Engineer: The target is a MaoC family dehydratase from Alphaproteobacteria: MREIAFEEIPGLVGQEICLSDWLEVDQAMIDRFAAATGDHQWIHVDVPRATAEIGGTIAHGYLTLSLIPRLAESRWRLRGEGRRINYGLDRLRFITPVPSGGRVRLRQTLAAVEPSGEGLRLAIDSVMELDGAARPAFAARNILLIFPG

The starting binder is a nanobody, numbered sequentially rather than by an antibody scheme: EVQLLESGGGLVQAGDSLRLSCAASGRTSSVFLMGWFRQAPGKEREFVAAITIRGGSTYYADSVKGRFTISRDNAKNTVYLQMNSLKPEDTAIYYCAAFSFPDDDGPPFLLFRTYWGQGTQVTVSS

The two are predicted to dock like this:
């Protein structure tokens, strides 16, 4: 866990700010996401059929995106009582499907920082790496708003 | 690029047990799932069991739950299918399968690569 002071943030542009540990995406996680969202397509939840037809069930793409906060918070947080707001994405590309039993890890680089009122607008390049795959699960540019406490 | 070698089939009587083995060789680092399918005469190939390579999670067809157990020896790149309480309906050619991520030198629109063994016969007599 790295605590980052609000005043430090501009000096981190160009640096890797997160490389998480590996996290397994298992069928139980996928099934819970399917239940929460109502997306029960057979490619996600029907293990016998998916294994026969496509080589295993796969996680919902949005499930893999949703893992960013958990994996980032395992490595860095804003010091003090400041606020962090997920503002959006400039881009997102899902690249390699994550099969049940696959392992992912988050790599983040701070690409840009600009003023936003009394806070800062961060552009963070996020790559969700996939263990054993030639290409990542996804690549994205996340936009985060940070305000001091 | 992944070669699969099955062994352990044979002729047994109903109620007996058999253990199938499938050794994987070649480019196994991208294999994320291995399993077994079977094909009885006049029927389509059907899923039997699978195991995830890194997490060890297991999945079974309803027809074999409680009787068959899939396991993996990571040091040997080998999966096993322990088949207990065999029935005549289990008679089939059993195929090992491995599922891997595609190479980075192929088209990106392929999901996963599937590799098959040549199969091993299991015959269960009354």
């Amino acid at each position: 866990m790295r605590e980052i002071a609000f005043e430090e943030i501009p000096g981190l542009v160009g640096q890797e700010i997160c490389l998480s540990d590996w996290l397994e995406v298992d069928q139980a996680m996928i099934d819970r996401f399917a239940a929460a969202t109502g997306d029960h397509q057979w490619i996600h939840v029907d293990v016998p059929r998916a294994t026969a037809e496509i080589g295993g069930t796969i996680a919902h793409g949005y499930l893999t995106l949703s893992l960013i906060p958990r994996l980032a918070e395992s490595r860095w947080r804003l010091r003090g009582e400041g606020r962090r707001i997920n503002y959006g994405l400039d881009r997102l590309r899902f690249i390699t499907p994550v099969p049940s039993g696959g392992r992912v890890r988050l790599r983040q680089t701070l690409a840009a920082v600009e003023p936003s009122g009394e806070g800062l607008r961060l552009a963070i390049d996020s790559v969700m790496e996939l263990d054993g795959a030639a290409r990542p699960a996804f690549a994205a540019r996340n936009i985060l708003l940070i305000f001091p406490g | 690029e992944v070669q699969l070698l099955e062994s352990g089939g044979g002729l047994v009587q109903a109620g007996d047990s058999l253990r199938l083995s499938c050794a994987a060789s070649g480019r196994t680092s991208s294999v994320f799932l291995m399993g077994w399918f079977r094909q009885a005469p006049g029927k389509e190939r059907e899923f039997v069991a699978a195991i995830t390579i890194r997490g060890g999670s297991t999945y079974y067809a309803d027809s074999v739950k409680g009787r068959f157990t899939i396991s993996r020896d990571n040091a040997k790149n080998t999966v096993y299918l322990q088949m207990n309480s065999l029935k005549p309906e289990d008679t089939a050619i059993y195929y090992c399968a491995a599922f891997s991520f595609p190479d980075d030198d192929g088209p990106p629109f392929l999901l996963f690569r599937t590799y098959w063994g040549q199969g091993t016969q299991v015959t269960v007599s009354s």

Where does it sit?

Analyst: It covers the target's stretch from Val47 to Ile58, the loop around Pro97 and Pro99, and Leu130 to Arg135, largely with aromatic side chains. Every structure and binding outcome here is computed, not measured.

Engineer: Binder Phe112, in CDR3, rests on target Gly55, Ile58, Pro97 and Pro99. How does swapping phenylalanine 112 to valine affect binding?

Analyst: Predicted binding falls sharply, and the mutant has no reliable placement. A short, branched side chain probably cannot span that patch as the ring does.

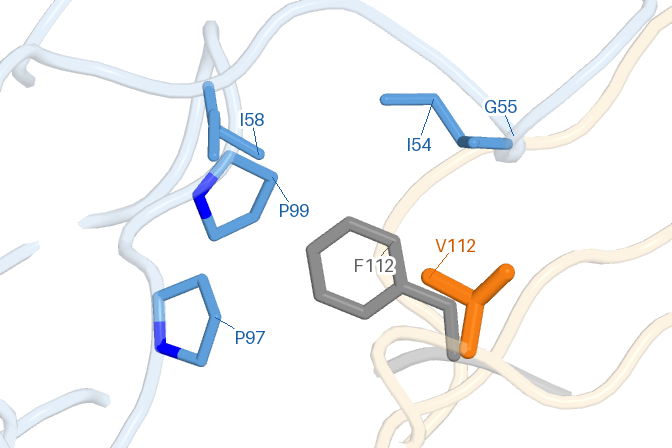
Phenylalanine 112 to valine near target Gly55, Ile58, Pro97 and Pro99, with the old side chain gray, the new one orange and target residues blue. In every panel, a dashed line is a polar contact in that particular model; only those that persist from model to model count as bonds in the text.

Engineer: Does phenylalanine 112 to histidine, on that same patch, strengthen or weaken the complex?

Analyst: It weakens the modelled complex, leaving the binding geometry uncertain. Histidine keeps a ring, but is likely too small and polar for this nonpolar surface.

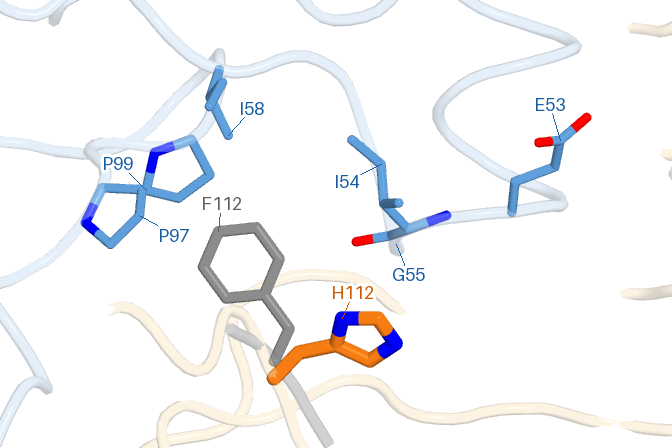
Phenylalanine 112 to histidine near target Gly55, Ile58, Pro97 and Pro99.

Engineer: Binder Tyr59, in CDR2, lies against target Gln27 and Val47 and hydrogen-bonds to Ser100. What affinity change is expected for tyrosine 59 to tryptophan?

Analyst: A large predicted decrease, with no dependable docking. Tryptophan is bulkier and lacks the hydroxyl, so it may fit poorly.

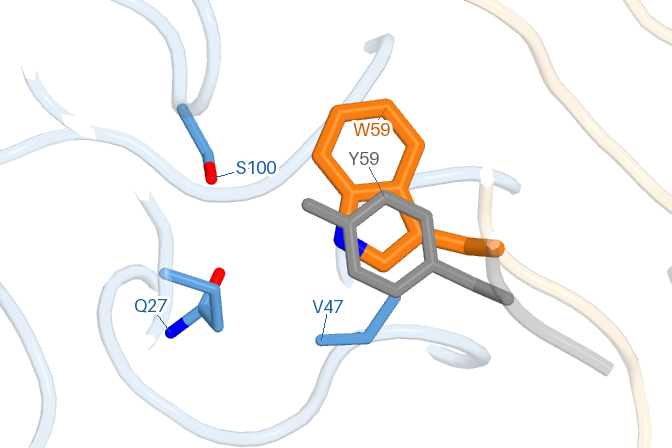
Tyrosine 59 to tryptophan near target Gln27, Val47 and Ser100.

Engineer: Binder Phe32 touches target Pro99, while binder Phe101 covers target Thr96, Pro99, Leu130, Gly132 and Ala133. Should I expect a boost from phenylalanine 32 to leucine with phenylalanine 101 to tyrosine?

Analyst: No, expect a steep decline, and no trustworthy arrangement emerges. Packing around target Pro99 may suffer, but neither swap can be blamed alone.

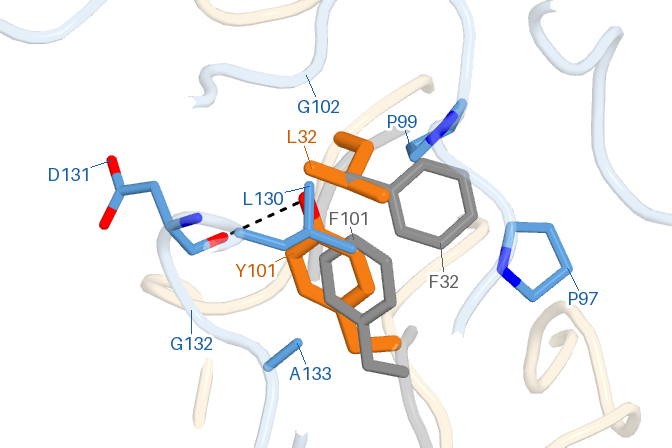
Phenylalanine 32 to leucine and phenylalanine 101 to tyrosine near target Pro99, Leu130 and Gly132.

Engineer: Back at the binder's contact with target Gln27, Val47 and Ser100, what is the impact of tyrosine 59 to histidine?

Analyst: Computed binding drops heavily, and the nanobody's position is unresolved. With both larger and smaller rings losing, tyrosine's particular shape and reach seem to matter.

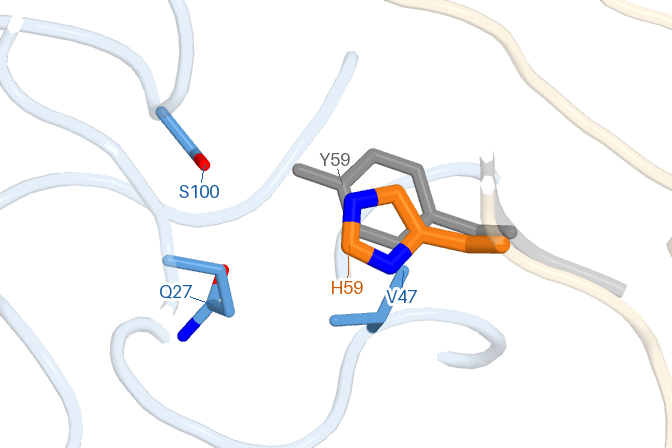
Tyrosine 59 to histidine near target Gln27, Val47 and Ser100.

Engineer: Binder Leu33, in CDR1, only grazes target Thr51, Gly55 and Gly56. Does leucine 33 to arginine, with phenylalanine 101 to leucine on the target's Thr96 and Leu130 patch, strengthen or weaken the complex?

Analyst: The pair is predicted to weaken it. Binder Arg33 hydrogen-bonds to target Thr51 and the Ser100 backbone, while binder Leu101 loses target Thr96 but keeps its other neighbours. Either enclosing a charge or losing a ring could outweigh the new bonds.

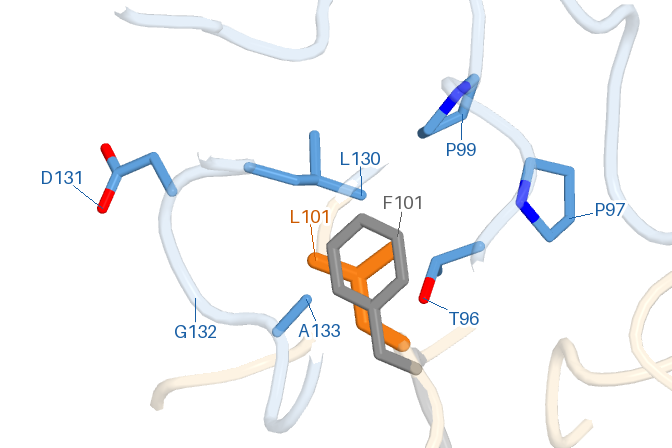
Phenylalanine 101 to leucine near target Thr96, Pro99 and Leu130.

Engineer: What change is expected from leucine 33 to glutamine alone, at that loose contact?

Analyst: An increase in predicted affinity, so this mutant becomes the incumbent, the best design so far. Binder Gln33 hydrogen-bonds to the backbone of target Gly55, and binder Leu111 now packs against target Ile54. A neutral amide plausibly suits the backbone that glycine leaves exposed.

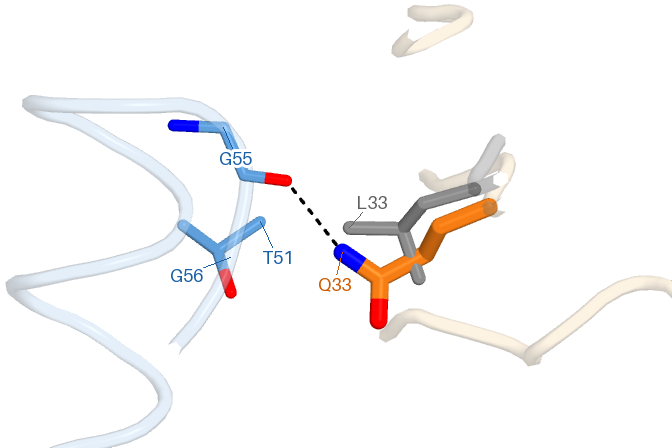
Leucine 33 to glutamine near target Thr51, Gly55 and Gly56.

Engineer: In CDR3, Gly106 has no consistent target contact, and Leu111 has that one with target Ile54. Should glycine 106 to methionine with leucine 111 to lysine boost binding?

Analyst: Yes, a boost is predicted, and both join the incumbent. Binder Met106 brushes target Arg135. Binder Lys111 still lies on target Ile54, presumably through its carbon stem, and binder Phe112 gains a backbone-to-backbone hydrogen bond with that isoleucine. The loop may sit better, though the credit cannot be divided.

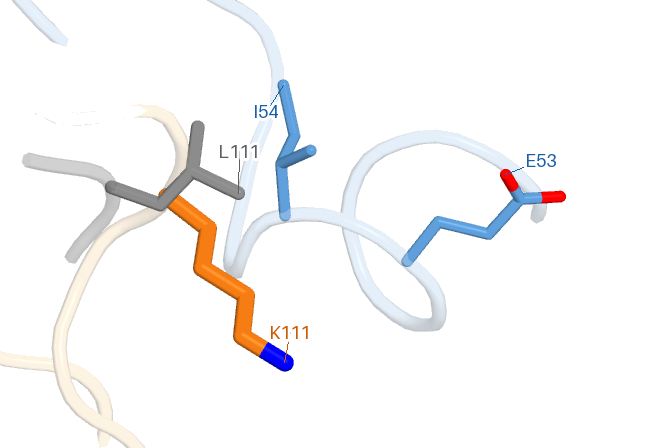
Leucine 111 to lysine near target Glu53 and Ile54.

Engineer: Binder Ser57, in CDR2, just reaches target Glu24. What does serine 57 to aspartate do?

Analyst: Modelled binding strength increases, and the swap is kept. Binder Asp57 sits near target Glu24 and Asp26, whose like charges should repel it, so the contacts do not explain the gain.

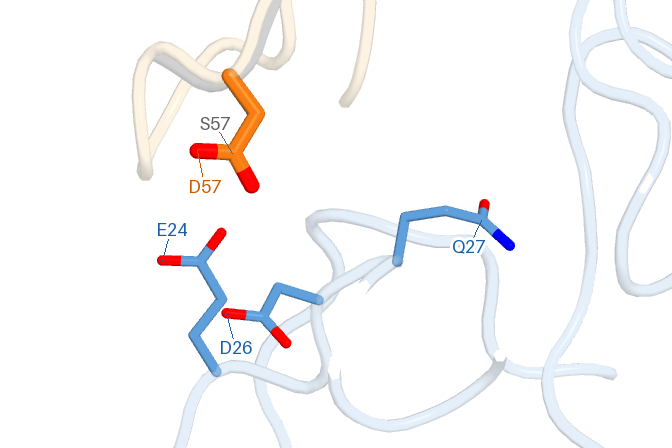
Serine 57 to aspartate near target Glu24, Asp26 and Gln27.

Engineer: Binder Ser30, in CDR1, skims target Gly132. Does serine 30 to histidine strengthen or weaken the complex?

Analyst: Neither, by prediction, so the incumbent stays. Binder His30 packs on target Gly132 and hydrogen-bonds to its backbone, perhaps merely replacing bonds to water.

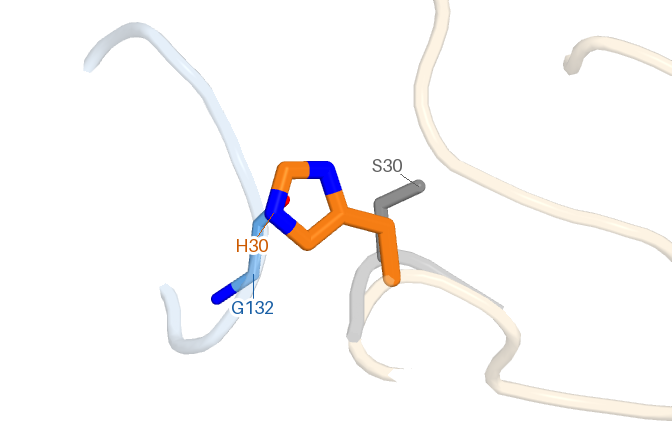
Serine 30 to histidine near target Gly132.

Engineer: Binder Phe109 leans on target Pro97, and binder Lys111 on target Ile54. What is expected for phenylalanine 109 to tryptophan with lysine 111 to phenylalanine?

Analyst: A decrease in computed affinity. Binder Trp109 holds no stable contact, binder Phe111 shifts onto target Pro97, and binder Phe112 loses its backbone bond to target Ile54. Together the bulkier residues seem to rearrange the loop.

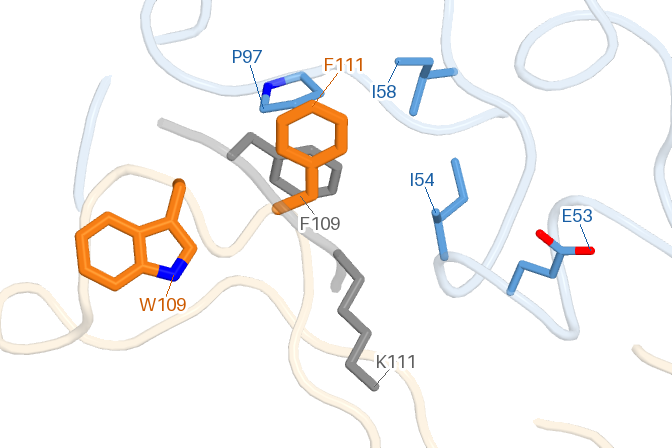
Phenylalanine 109 to tryptophan and lysine 111 to phenylalanine near target Ile54 and Pro97.

Engineer: Binder Phe99 sits against target Thr51 and Gly55. Should I expect phenylalanine 99 to tyrosine to help?

Analyst: No, the predictions show a decline. The ring keeps both neighbours, so the contacts reveal no cause; the added hydroxyl may be buried without a partner.

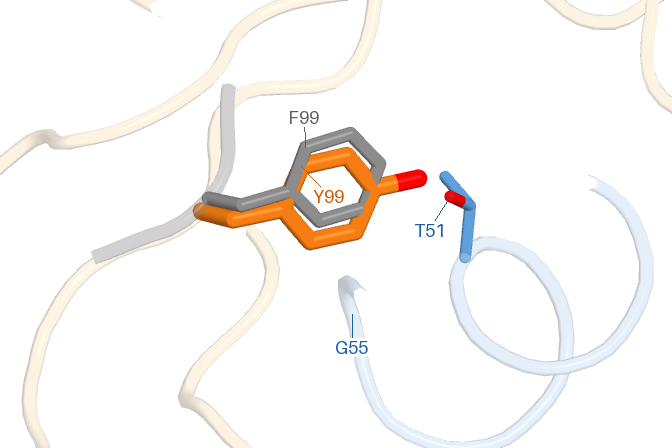
Phenylalanine 99 to tyrosine near target Thr51 and Gly55.

Engineer: What about serine 30 to aspartate, beside target Gly132, with phenylalanine 109 to leucine, on target Pro97?

Analyst: Predicted binding decreases greatly. Binder Asp30 still only skims the glycine, and binder Leu109 scarcely reaches the proline. Lost ring packing is a plausible cause, but the new charge could contribute.

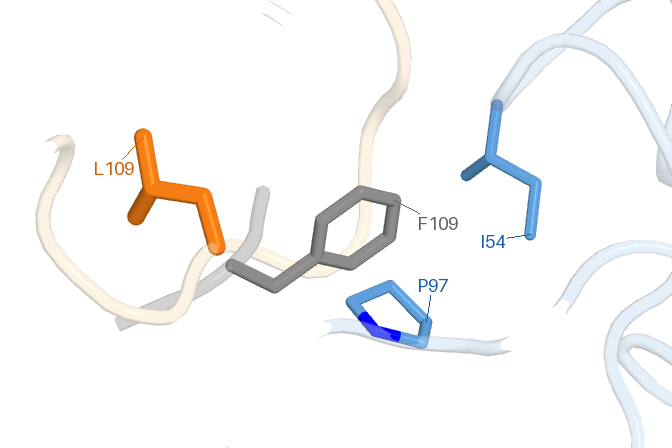
Phenylalanine 109 to leucine near target Ile54 and Pro97.

Engineer: Binder Asp103 lightly touches target Ala134. Does aspartate 103 to glutamate strengthen or weaken the complex?

Analyst: It does neither in the models and is not kept. Binder Glu103 makes no lasting target contact, suggesting the original touch contributes little.

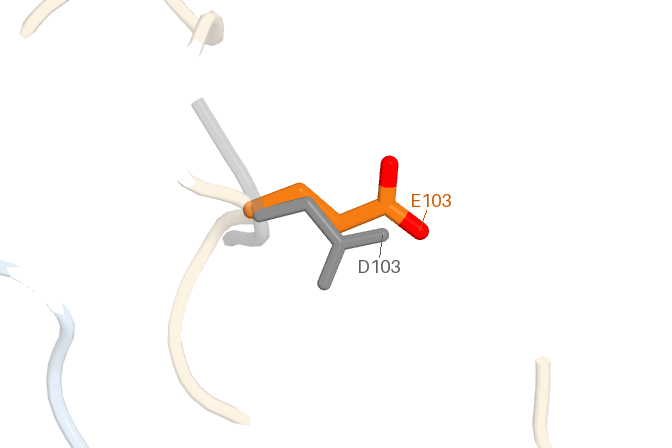
Aspartate 103 to glutamate, with no target residue close enough to draw.

Engineer: Binder Phe112 now has its backbone bond to target Ile54 as well as its ring on Gly55, Ile58 and both prolines. What is expected for phenylalanine 112 to alanine?

Analyst: A decrease in modelled affinity. The backbone bond survives but the packing disappears, so the ring appears to add something the bond cannot replace.

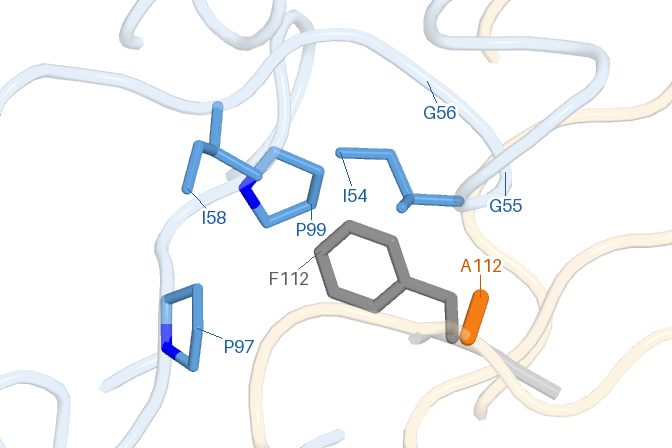
Phenylalanine 112 to alanine near target Ile54, Ile58, Pro97 and Pro99.

Engineer: Binder Asp105 packs against target Arg135, and binder Phe101 still spans the target's Thr96 and Leu130 patch. Should phenylalanine 101 to tyrosine with aspartate 105 to threonine boost binding?

Analyst: No, expect essentially no change, so the incumbent stands. Binder Tyr101 loses only target Thr96, and binder Thr105 still meets target Arg135. That casts suspicion on binder Leu32 in the earlier pairing with Tyr101, though the background differs and these swaps could offset each other.

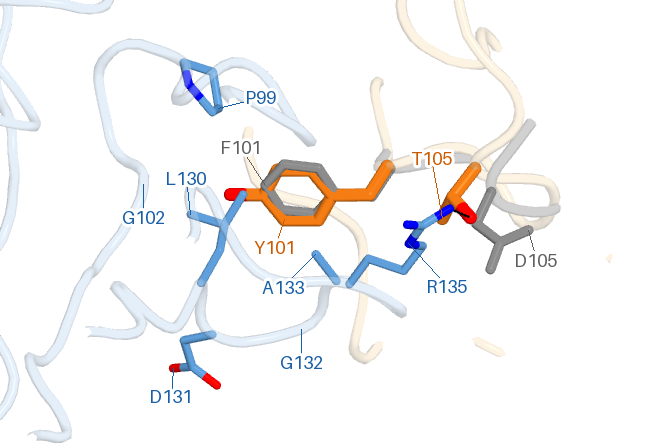
Phenylalanine 101 to tyrosine and aspartate 105 to threonine near target Pro99, Leu130 and Arg135.

Engineer: And the impact of phenylalanine 112 to threonine, where the ring meets target Ile58 and the prolines?

Analyst: Computed binding falls sharply, with no convincing bound arrangement. Threonine, like valine, removes the ring and branches next to the backbone. That branching may disturb the loop, which would explain why alanine costs less.

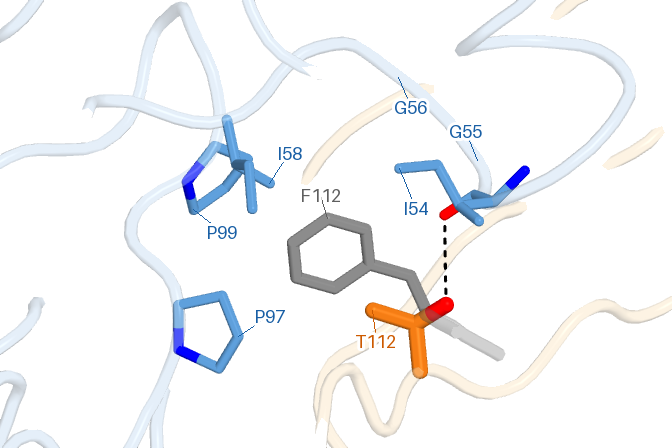
Phenylalanine 112 to threonine near target Ile54, Ile58, Pro97 and Pro99.

Engineer: Which design comes out best overall?

Analyst: The incumbent, carrying Gln33, Asp57, Met106 and Lys111: EVQLLESGGGLVQAGDSLRLSCAASGRTSSVFQMGWFRQAPGKEREFVAAITIRGGDTYYADSVKGRFTISRDNAKNTVYLQMNSLKPEDTAIYYCAAFSFPDDDMPPFLKFRTYWGQGTQVTVSS

It is predicted to bind far better than the start, with a confidently modelled interface.

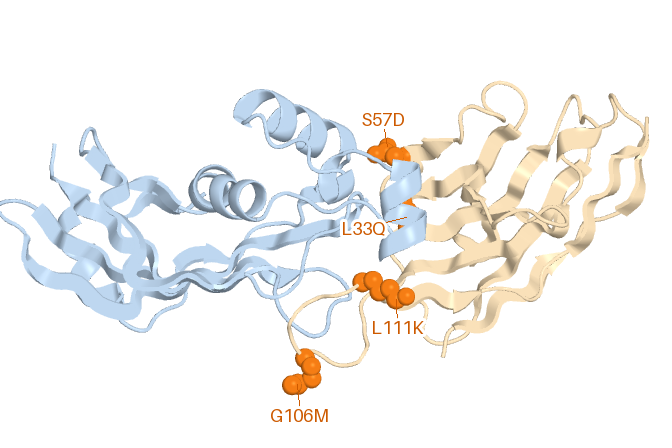
The whole final complex, with the target pale blue, the binder pale orange and side chains that differ from the start as orange spheres.

Engineer: So what does this target want from a binder?

Analyst: The predictions favor aromatic rings on its prolines and glycines: binder Phe112 over target Gly55, Ile58, Pro97 and Pro99, and binder Phe99 on target Thr51 and Gly55. They also favor binder Tyr59 against target Gln27 and Val47. Binder Phe32, Phe101 and Phe109 look worth keeping, although they change only in pairs and tyrosine may serve at 101. The binder's Phe37 and Phe47 packing, and its Arg54 salt bridge to target Asp131, persist but are untested.

Around that core, the models prefer binder Gln33 bonding to the target's Gly55 backbone, Met106 with Lys111, and, for unclear reasons, Asp57. They argue against small or polar residues at binder position 112, tryptophan or histidine at 59, and a hydroxyl at 99. An extra hydrogen bond at the rim, as with binder His30, need not bring any predicted gain.